Designing a minibinder for a GntR family regulator

How can a small protein cover a surface where greasy side chains lie among charged groups and exposed backbone? It has to bury the nonpolar parts while giving the polar ones partners to replace water. That is the problem at this site on a DNA-binding GntR family transcriptional regulator from Actinomycetes.

The target sequence is: MRPDEIASALRRAVRERAIPPGHAMNQDELARQYGVSRIPLREALRTLAGEGLVIMKPGLGAVVTELRPEEVEELYGLRLRLEPPLAGDIIDHVGRRDIDDIDALVQTMIALAPSQLEEWSSANYRFHRRIYELSEQRHAVRLVVQVLNLVEPYVRMHAHVLGSRRGIEQRRVATVDALRAGDAALLHNAIEASILAGRAELVASMTGAAADSTL

The starting minibinder, 94 residues long, is: GISIEEIEKRMNLDLVVETEEELEEKYGSKIEGFTKQNLIYYAQGLYARIVQLQKLIKELEESGEDPELAKEYKEEVKELKAELKLTILKIKKQ

Backbone model:
Amino acid sequence: MRPDEIASALRRAVRERAIPPGHAMNQDELARQYGVSRIPLREALRTLAGEGLVIMKPGLGAVVTELRPEEVEELYGLRLRLEPPLAGDIIDHVGRRDIDDIDALVQTMIALAPSQLEEWSSANYRFHRRIYELSEQRHAVRLVVQVLNLVEPYVRMHAHVLGSRRGIEQRRVATVDALRAGDAALLHNAIEASILAGRAELVASMTGAAADSTL
Amino acid sequence: GISIEEIEKRMNLDLVVETEEELEEKYGSKIEGFTKQNLIYYAQGLYARIVQLQKLIKELEESGEDPELAKEYKEEVKELKAELKLTILKIKKQ
Repeated sequence: MRPDEIASALRRAVRERAIPPGHAMNQDELARQYGVSRIPLREALRTLAGEGLVIMKPGLGAVVTELRPEEVEELYGLRLRLEPPLAGDIIDHVGRRDIDDIDALVQTMIALAPSQLEEWSSANYRFHRRIYELSEQRHAVRLVVQVLNLVEPYVRMHAHVLGSRRGIEQRRVATVDALRAGDAALLHNAIEASILAGRAELVASMTGAAADSTL
Repeated sequence: GISIEEIEKRMNLDLVVETEEELEEKYGSKIEGFTKQNLIYYAQGLYARIVQLQKLIKELEESGEDPELAKEYKEEVKELKAELKLTILKIKKQ
């Protein structure tokens, strides 16, 4: 495997919590698991470190980054600055097939059983990726994807305790409706509302502050 | 965030009847590999959800609205308390 293929596999493993936050990514163990030598593996780990997903440990590999609630707040602040402003460019580049693909992800989320949280989380993550990758503002999209990858382990960790899966699904439907309307302002507002709700829910979960504000 | 000791006091988790082995079998995979700090965040999340559901149950019972939903929420609270018990046991072992 080339370093970029190793990095892609490790990034997915971290994002999906196969290697949980705070866990060691032992260099020798990973080299054996992926059937690769240490040089391309170390290159892949440095790539993940540059994305903030891991912290390099010289000679030992890396440790998966852990987030505090205030760092989650910071990352959601970046989402608010980067994602809603893409709405106009997304509308300018979205086609019917794109909207159908995005809607199919939402219908998958709705159809999944309560016990199928991993599949539900994967569909939710792909929903975000599929929408933002419509934009041609490639630097903004790259940064958005890095931020999404940083928060995703915590989104997944708290998914069944967030308690508003239906509310999340309704917000995804509202985003699809905005795409179908071809309405950049409506899309901007749907994205913004989703980020604000997600921030409140995840931070409340991580701090034990009951989500006793608005449901 | 709320301390684990305060969570235990408020939730009265000594009333959870499942053995640690039974809890591990049912819930252990969900928190496998968590660090102590992430177990604490997870326990705080379980607590927040239980409190939210208890408020909703009270509202449903006072209104008389949708008794089947109130029953479903009560069952969810029981399961969340069992999962919270295991999570706290794991925190204390680290």

All structures and outcomes here are computed, with each mutation's effect inferred from a predicted interface rather than measured. Every step mutates the binder and is compared with the reference, meaning the best design so far.

What happens when Ile2 goes to Arg and Asn38 to Glu? Ile2, in a loop, shares a backbone hydrogen bond with target Thr207. Asn38, on helix 3, hydrogen bonds to the target's Glu66, Tyr154 and Pro21 backbone and rests against its Tyr154 and Met157. Predicted affinity falls sharply. No reliable binding arrangement emerges. Placing a carboxylate beside target Glu66 probably causes repulsion, although Arg2 may share the blame.

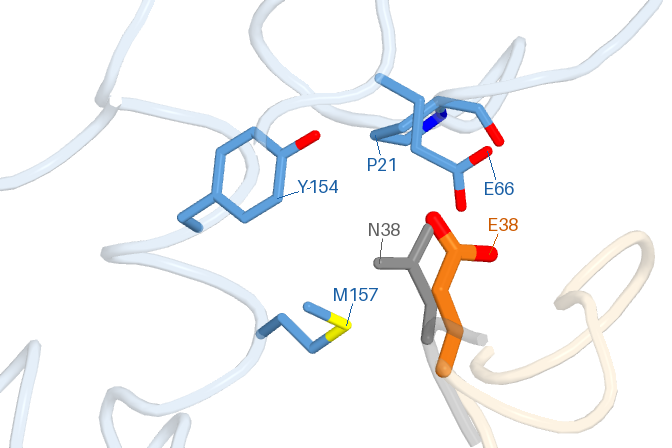
Asn38 to Glu beside target Pro21, Glu66, Tyr154 and Met157, with the old side chain gray, the new one orange and target residues blue. Throughout, dashed lines are the polar contacts of just the one model drawn; only those that persist from model to model count as bonds in the text.

How does the binder respond to Tyr41 to Arg with Gln44 to Met? Both lie on helix 3, Tyr41 against target Pro69 and Met206, and Gln44 along target Met206, Thr207 and Gly208. There is a large fall in predicted affinity, and the binder's placement becomes uncertain. Arginine is plausibly a poor substitute for a ring between nonpolar residues, but neither mutation is tested alone.

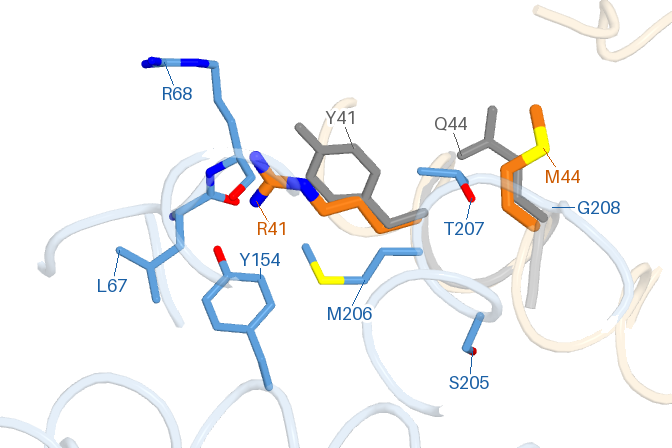
Tyr41 to Arg and Gln44 to Met, overlaid on the reference pose near target Met206, Thr207 and Gly208.

What about Arg49 to Tyr and Lys55 to Gly, farther along helix 3? Arg49 lies against target Val161 and Gly163, while Lys55 forms a salt bridge with target Asp212. Predicted affinity falls. The modelled complex is too uncertain to read, but glycine cannot keep the salt bridge and may also loosen the helix.

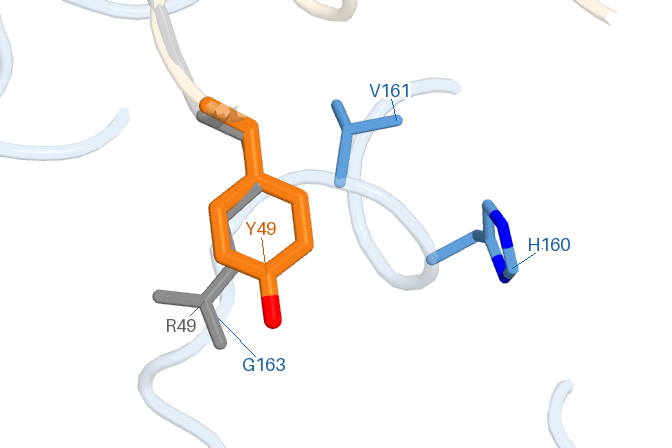
Arg49 to Tyr near target His160, Val161 and Gly163.

What does Tyr47 to Glu do on its own? This helix 3 tyrosine only grazes target Gly208. Predicted affinity falls steeply, leaving no dependable pose. So faint a contact does not explain the loss; perhaps the ring supports the binder's own fold.

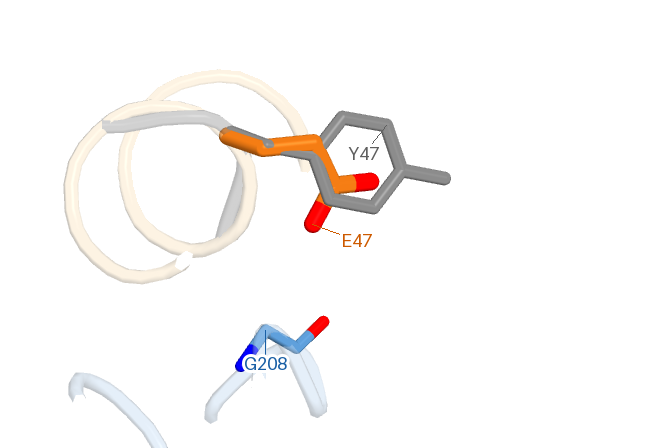
Tyr47 to Glu, overlaid on the reference pose beside target Gly208.

What follows from Tyr42 to Arg with Arg49 to Met? Tyr42, on helix 3, leans on target Met157 and His160 and hydrogen bonds to the latter, while Arg49 meets target Val161 and Gly163. The step brings a large fall in predicted affinity. New contacts cannot be assigned with confidence, though a charge at position 42 may suit this partly nonpolar patch poorly.

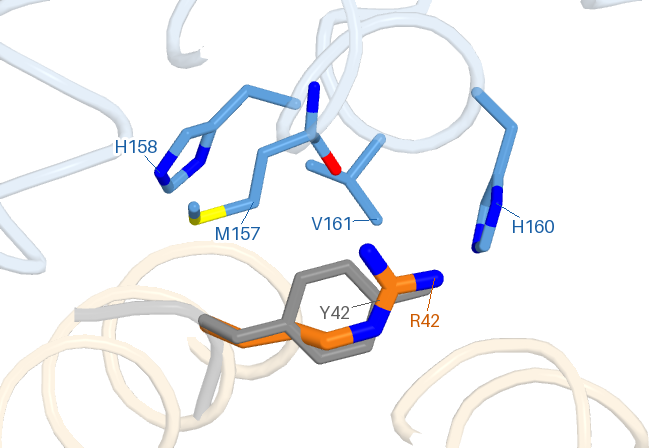
Tyr42 to Arg, overlaid on the reference pose near target Met157, His158, His160 and Val161.

And Tyr42 to Lys with Ala48 to Leu? Tyr42 again starts against target Met157 and His160, and Ala48, on the same helix, sits against target Gly208. Predicted affinity falls far below that of the reference, with no trustworthy pose. Lysine may bury a charge unfavorably, or leucine may crowd the target backbone.

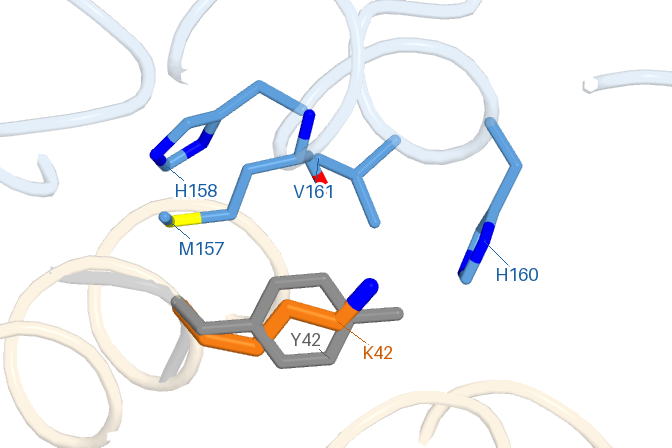
Tyr42 to Lys, overlaid on the reference pose near target Met157, His158, His160 and Val161.

What is the effect of Lys30 to Phe? In the starting design, still the reference, this helix 2 lysine just brushes target Arg17. Predicted affinity rises sharply, and the variant becomes the reference. Phe30 settles against target Leu117, Met157 and His160, although binder Asn38 loses its hydrogen bond to the backbone of target Pro21. The gain belongs to this single mutation, probably because the ring buries nonpolar surface that lysine leaves uncovered.

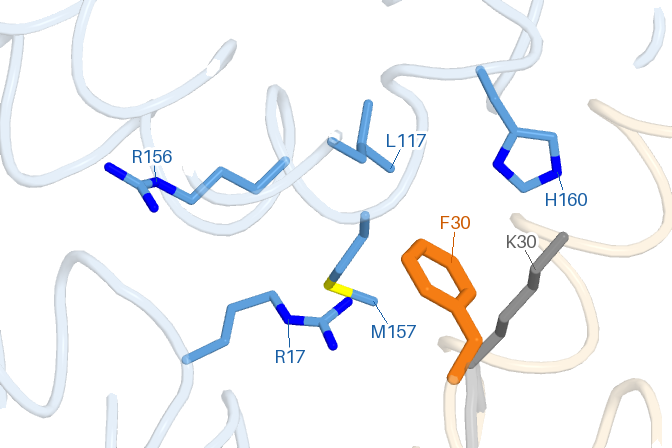
Lys30 to Phe among target Arg17, Leu117, Arg156, Met157 and His160.

How do two loop mutations, Ile2 to Ser and Gly33 to Phe, fare? Ile2 bonds to the backbone of target Thr207 and touches target Gly208, while Gly33 skims target Pro20. Predicted affinity falls a long way. Ser2 has no lasting target contact, and Phe33 scarcely reaches target Pro20 and His23. Binder Phe30 also loses target Leu117, and binder Asn38 loses target Tyr154, suggesting that one or both mutations shift the wider interface.

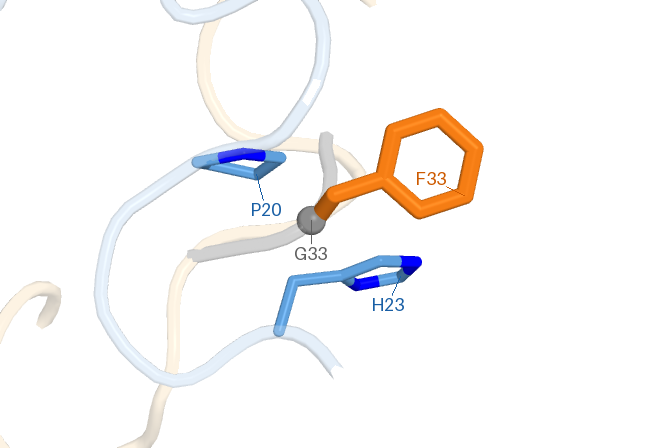
Gly33 to Phe beside target Pro20 and His23.

What comes of Gln44 to Arg with Tyr47 to Phe? Gln44 runs along target Met206, Thr207 and Gly208, and Tyr47 lightly touches that glycine. Predicted affinity rises, so both mutations join Phe30 in the reference. The new residues touch the same partners, leaving the gain unexplained by contacts. Arginine's long chain may cover this stretch better, or removing the tyrosine hydroxyl may help local packing.

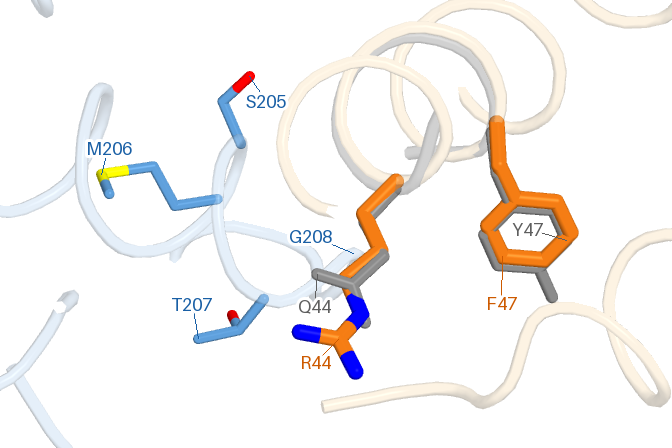
Gln44 to Arg and Tyr47 to Phe near target Ser205, Met206, Thr207 and Gly208.

Where do Tyr42 to Leu and Leu69 to Phe lead? Tyr42 now contacts target His160 and Val161, hydrogen bonding to the histidine, while Leu69, on helix 4, has no consistent target contact. The result is a rise in predicted affinity, and both are carried forward. Leu42 only grazes target Met157, His158 and His160, and Phe69 stays off the interface, but binder Glu83 gains packing against target His160. Leucine may make room for that contact, or Phe69 may act through the fold.

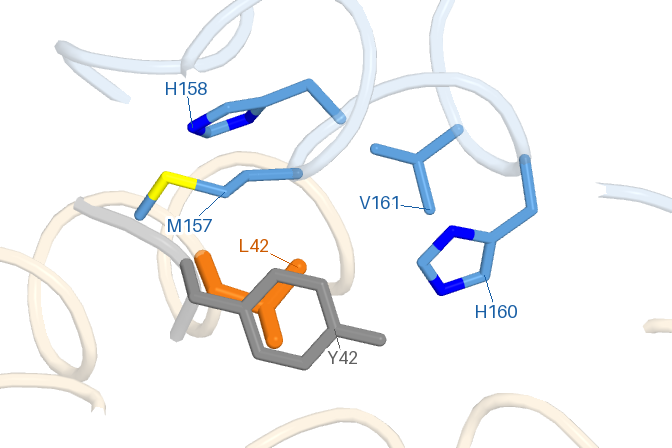
Tyr42 to Leu near target Met157, His158, His160 and Val161.

What if Arg44 goes to Ser and Glu59 to Phe? Arg44 spans target Met206 through Gly208, whereas Glu59, later in helix 3, has no regular target partner. Here predicted affinity falls. Ser44 reaches only target Thr207, and Phe59 finds no partner. Binder Asn38 and Tyr41 gain contacts, but binder Phe30 and Phe34 leave target Met157, and Phe30 loses a backbone hydrogen bond to target Arg17. Serine is probably too short to hold this edge in place.

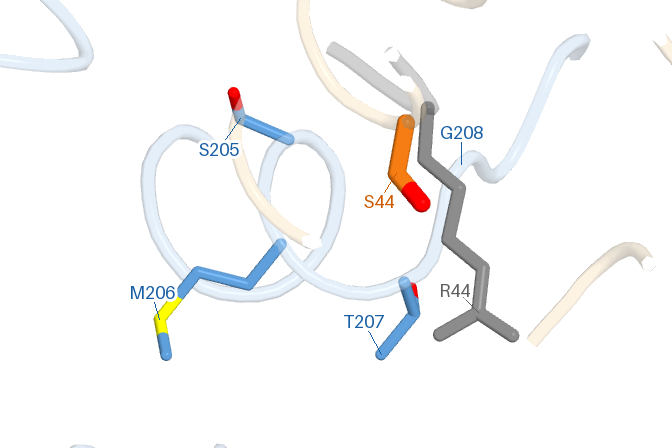
Arg44 to Ser beside target Ser205, Met206, Thr207 and Gly208.

How do Glu32 to Ser and Gln52 to Met compare with the reference? Glu32, in a loop, brushes target Pro20, and Gln52, on helix 3, brushes target Gly163. Predicted affinity is about unchanged, and the reference stays. Ser32 still skims target Pro20, while Met52 just reaches target Ala211. Both positions appear peripheral.

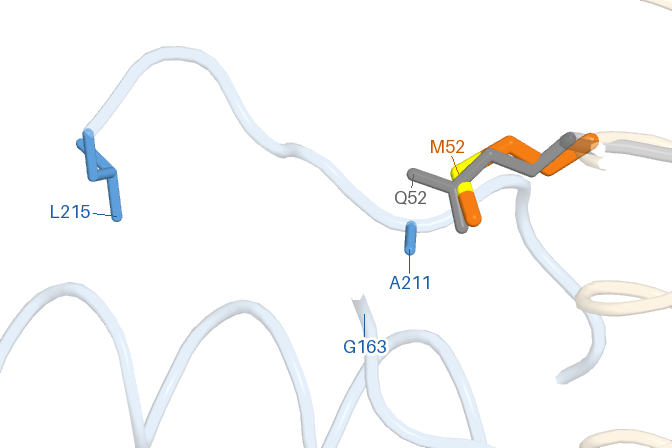
Gln52 to Met near target Gly163, Ala211 and Leu215.

What results from Leu42 to Ile with Leu56 to Glu? Leu42 lightly meets target Met157, His158 and His160; Leu56, on helix 3, has no persistent target contact in this reference. Predicted affinity falls heavily. Ile42 presses against target Met157, and Glu56 remains unengaged. Binder Phe30 loses that methionine and its hydrogen bond to target Arg17, and binder Asn38 loses packing with target Tyr154. Isoleucine's branch near the backbone may disturb the fit, though Glu56 could also unsettle the binder.

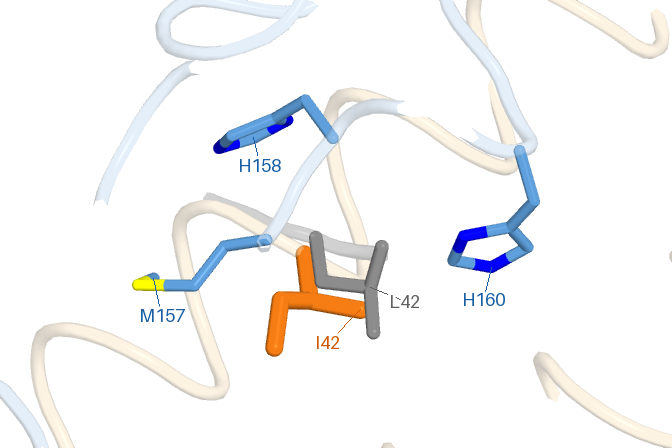
Leu42 to Ile beside target Met157, His158 and His160.

What happens with Asn38 to Thr and Tyr41 to Arg? Asn38 hydrogen bonds to target Glu66 and Tyr154 and lies against target Tyr154 and Met157, while Tyr41 meets target Pro69 and Met206. A steep fall in predicted affinity follows, and the binder cannot be placed reliably. Both steps containing Arg41 end this way, which casts suspicion on it without isolating it.

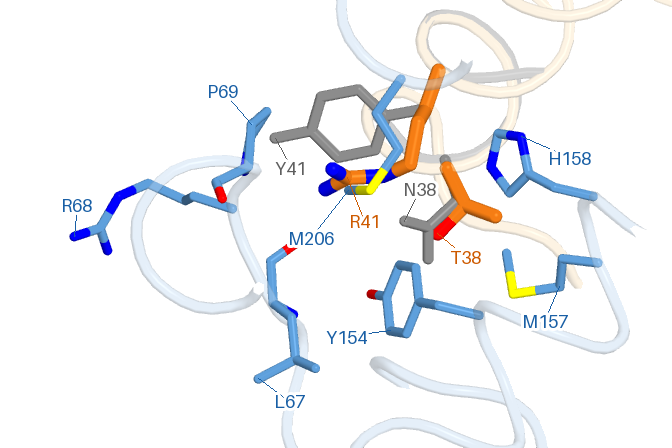
Asn38 to Thr and Tyr41 to Arg, overlaid on the reference pose near target Pro69, Tyr154, Met157 and Met206.

What does Phe30 to Glu do alongside Asn38 to Thr? Phe30 covers target Arg17, Leu117, Met157 and His160, with its backbone bonded to that arginine, and Asn38 links target Glu66 and Tyr154. Predicted affinity falls by a wide margin. Glu30 retains only a faint touch on target Arg17. Thr38 keeps target Glu66 and Met157 but loses target Tyr154. The missing ring and the broken link probably both contribute.

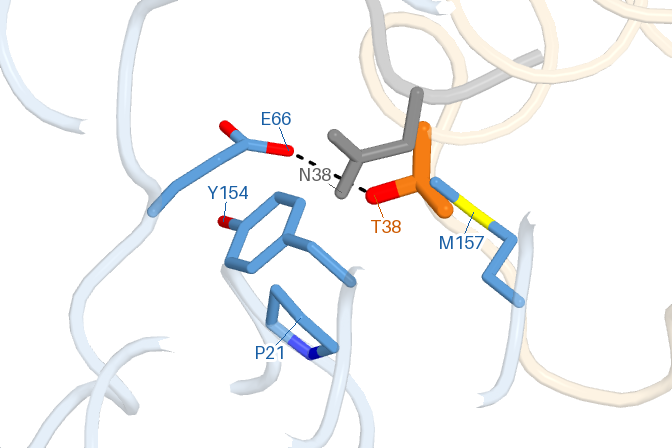
Asn38 to Thr among target Pro21, Glu66, Tyr154 and Met157.

The best design overall carries Lys30 to Phe, Tyr42 to Leu, Gln44 to Arg, Tyr47 to Phe and Leu69 to Phe. Its predicted affinity is far above that of the start, and its interface is modelled with confidence.

Its sequence is: GISIEEIEKRMNLDLVVETEEELEEKYGSFIEGFTKQNLIYLARGLFARIVQLQKLIKELEESGEDPEFAKEYKEEVKELKAELKLTILKIKKQ

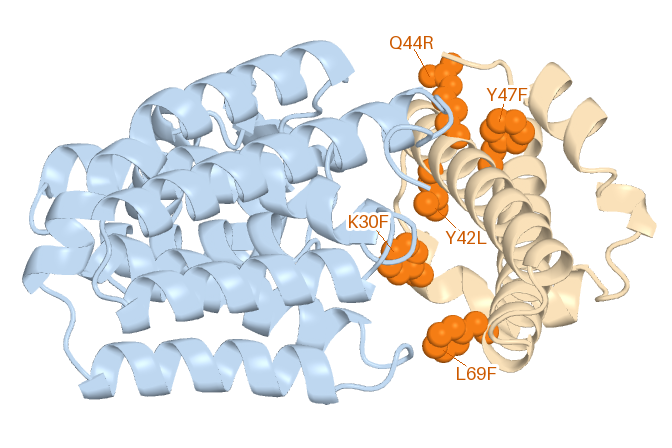
The whole final complex, with the target pale blue, the binder pale orange and side chains that differ from the start as orange spheres.

For this target, the predictions favor an aromatic ring at binder position 30, covering target Leu117, Met157 and His160, with binder Phe34 sharing the methionine. They favor keeping neutral hydrogen bonding groups, Thr35 and Asn38, facing target Glu66, with the asparagine also reaching target Tyr154. Along helix 3, the preferred pattern is a ring at 41 against target Pro69 and Met206, leucine at 42, arginine at 44 and an aromatic residue at 47. The binder's small Gly45 and Ala48 lie close to the target backbone, while its Ile2, Arg49 and Glu83 add hydrogen bonds to target Thr207, Gly163 and His160, respectively.

The predictions argue against glutamate at binder positions 30, 38 and 47, positive charge at 41 and 42, isoleucine at 42 and a short side chain at 44. Only the warning about position 47 rests on a lone mutation, so the others are less certain.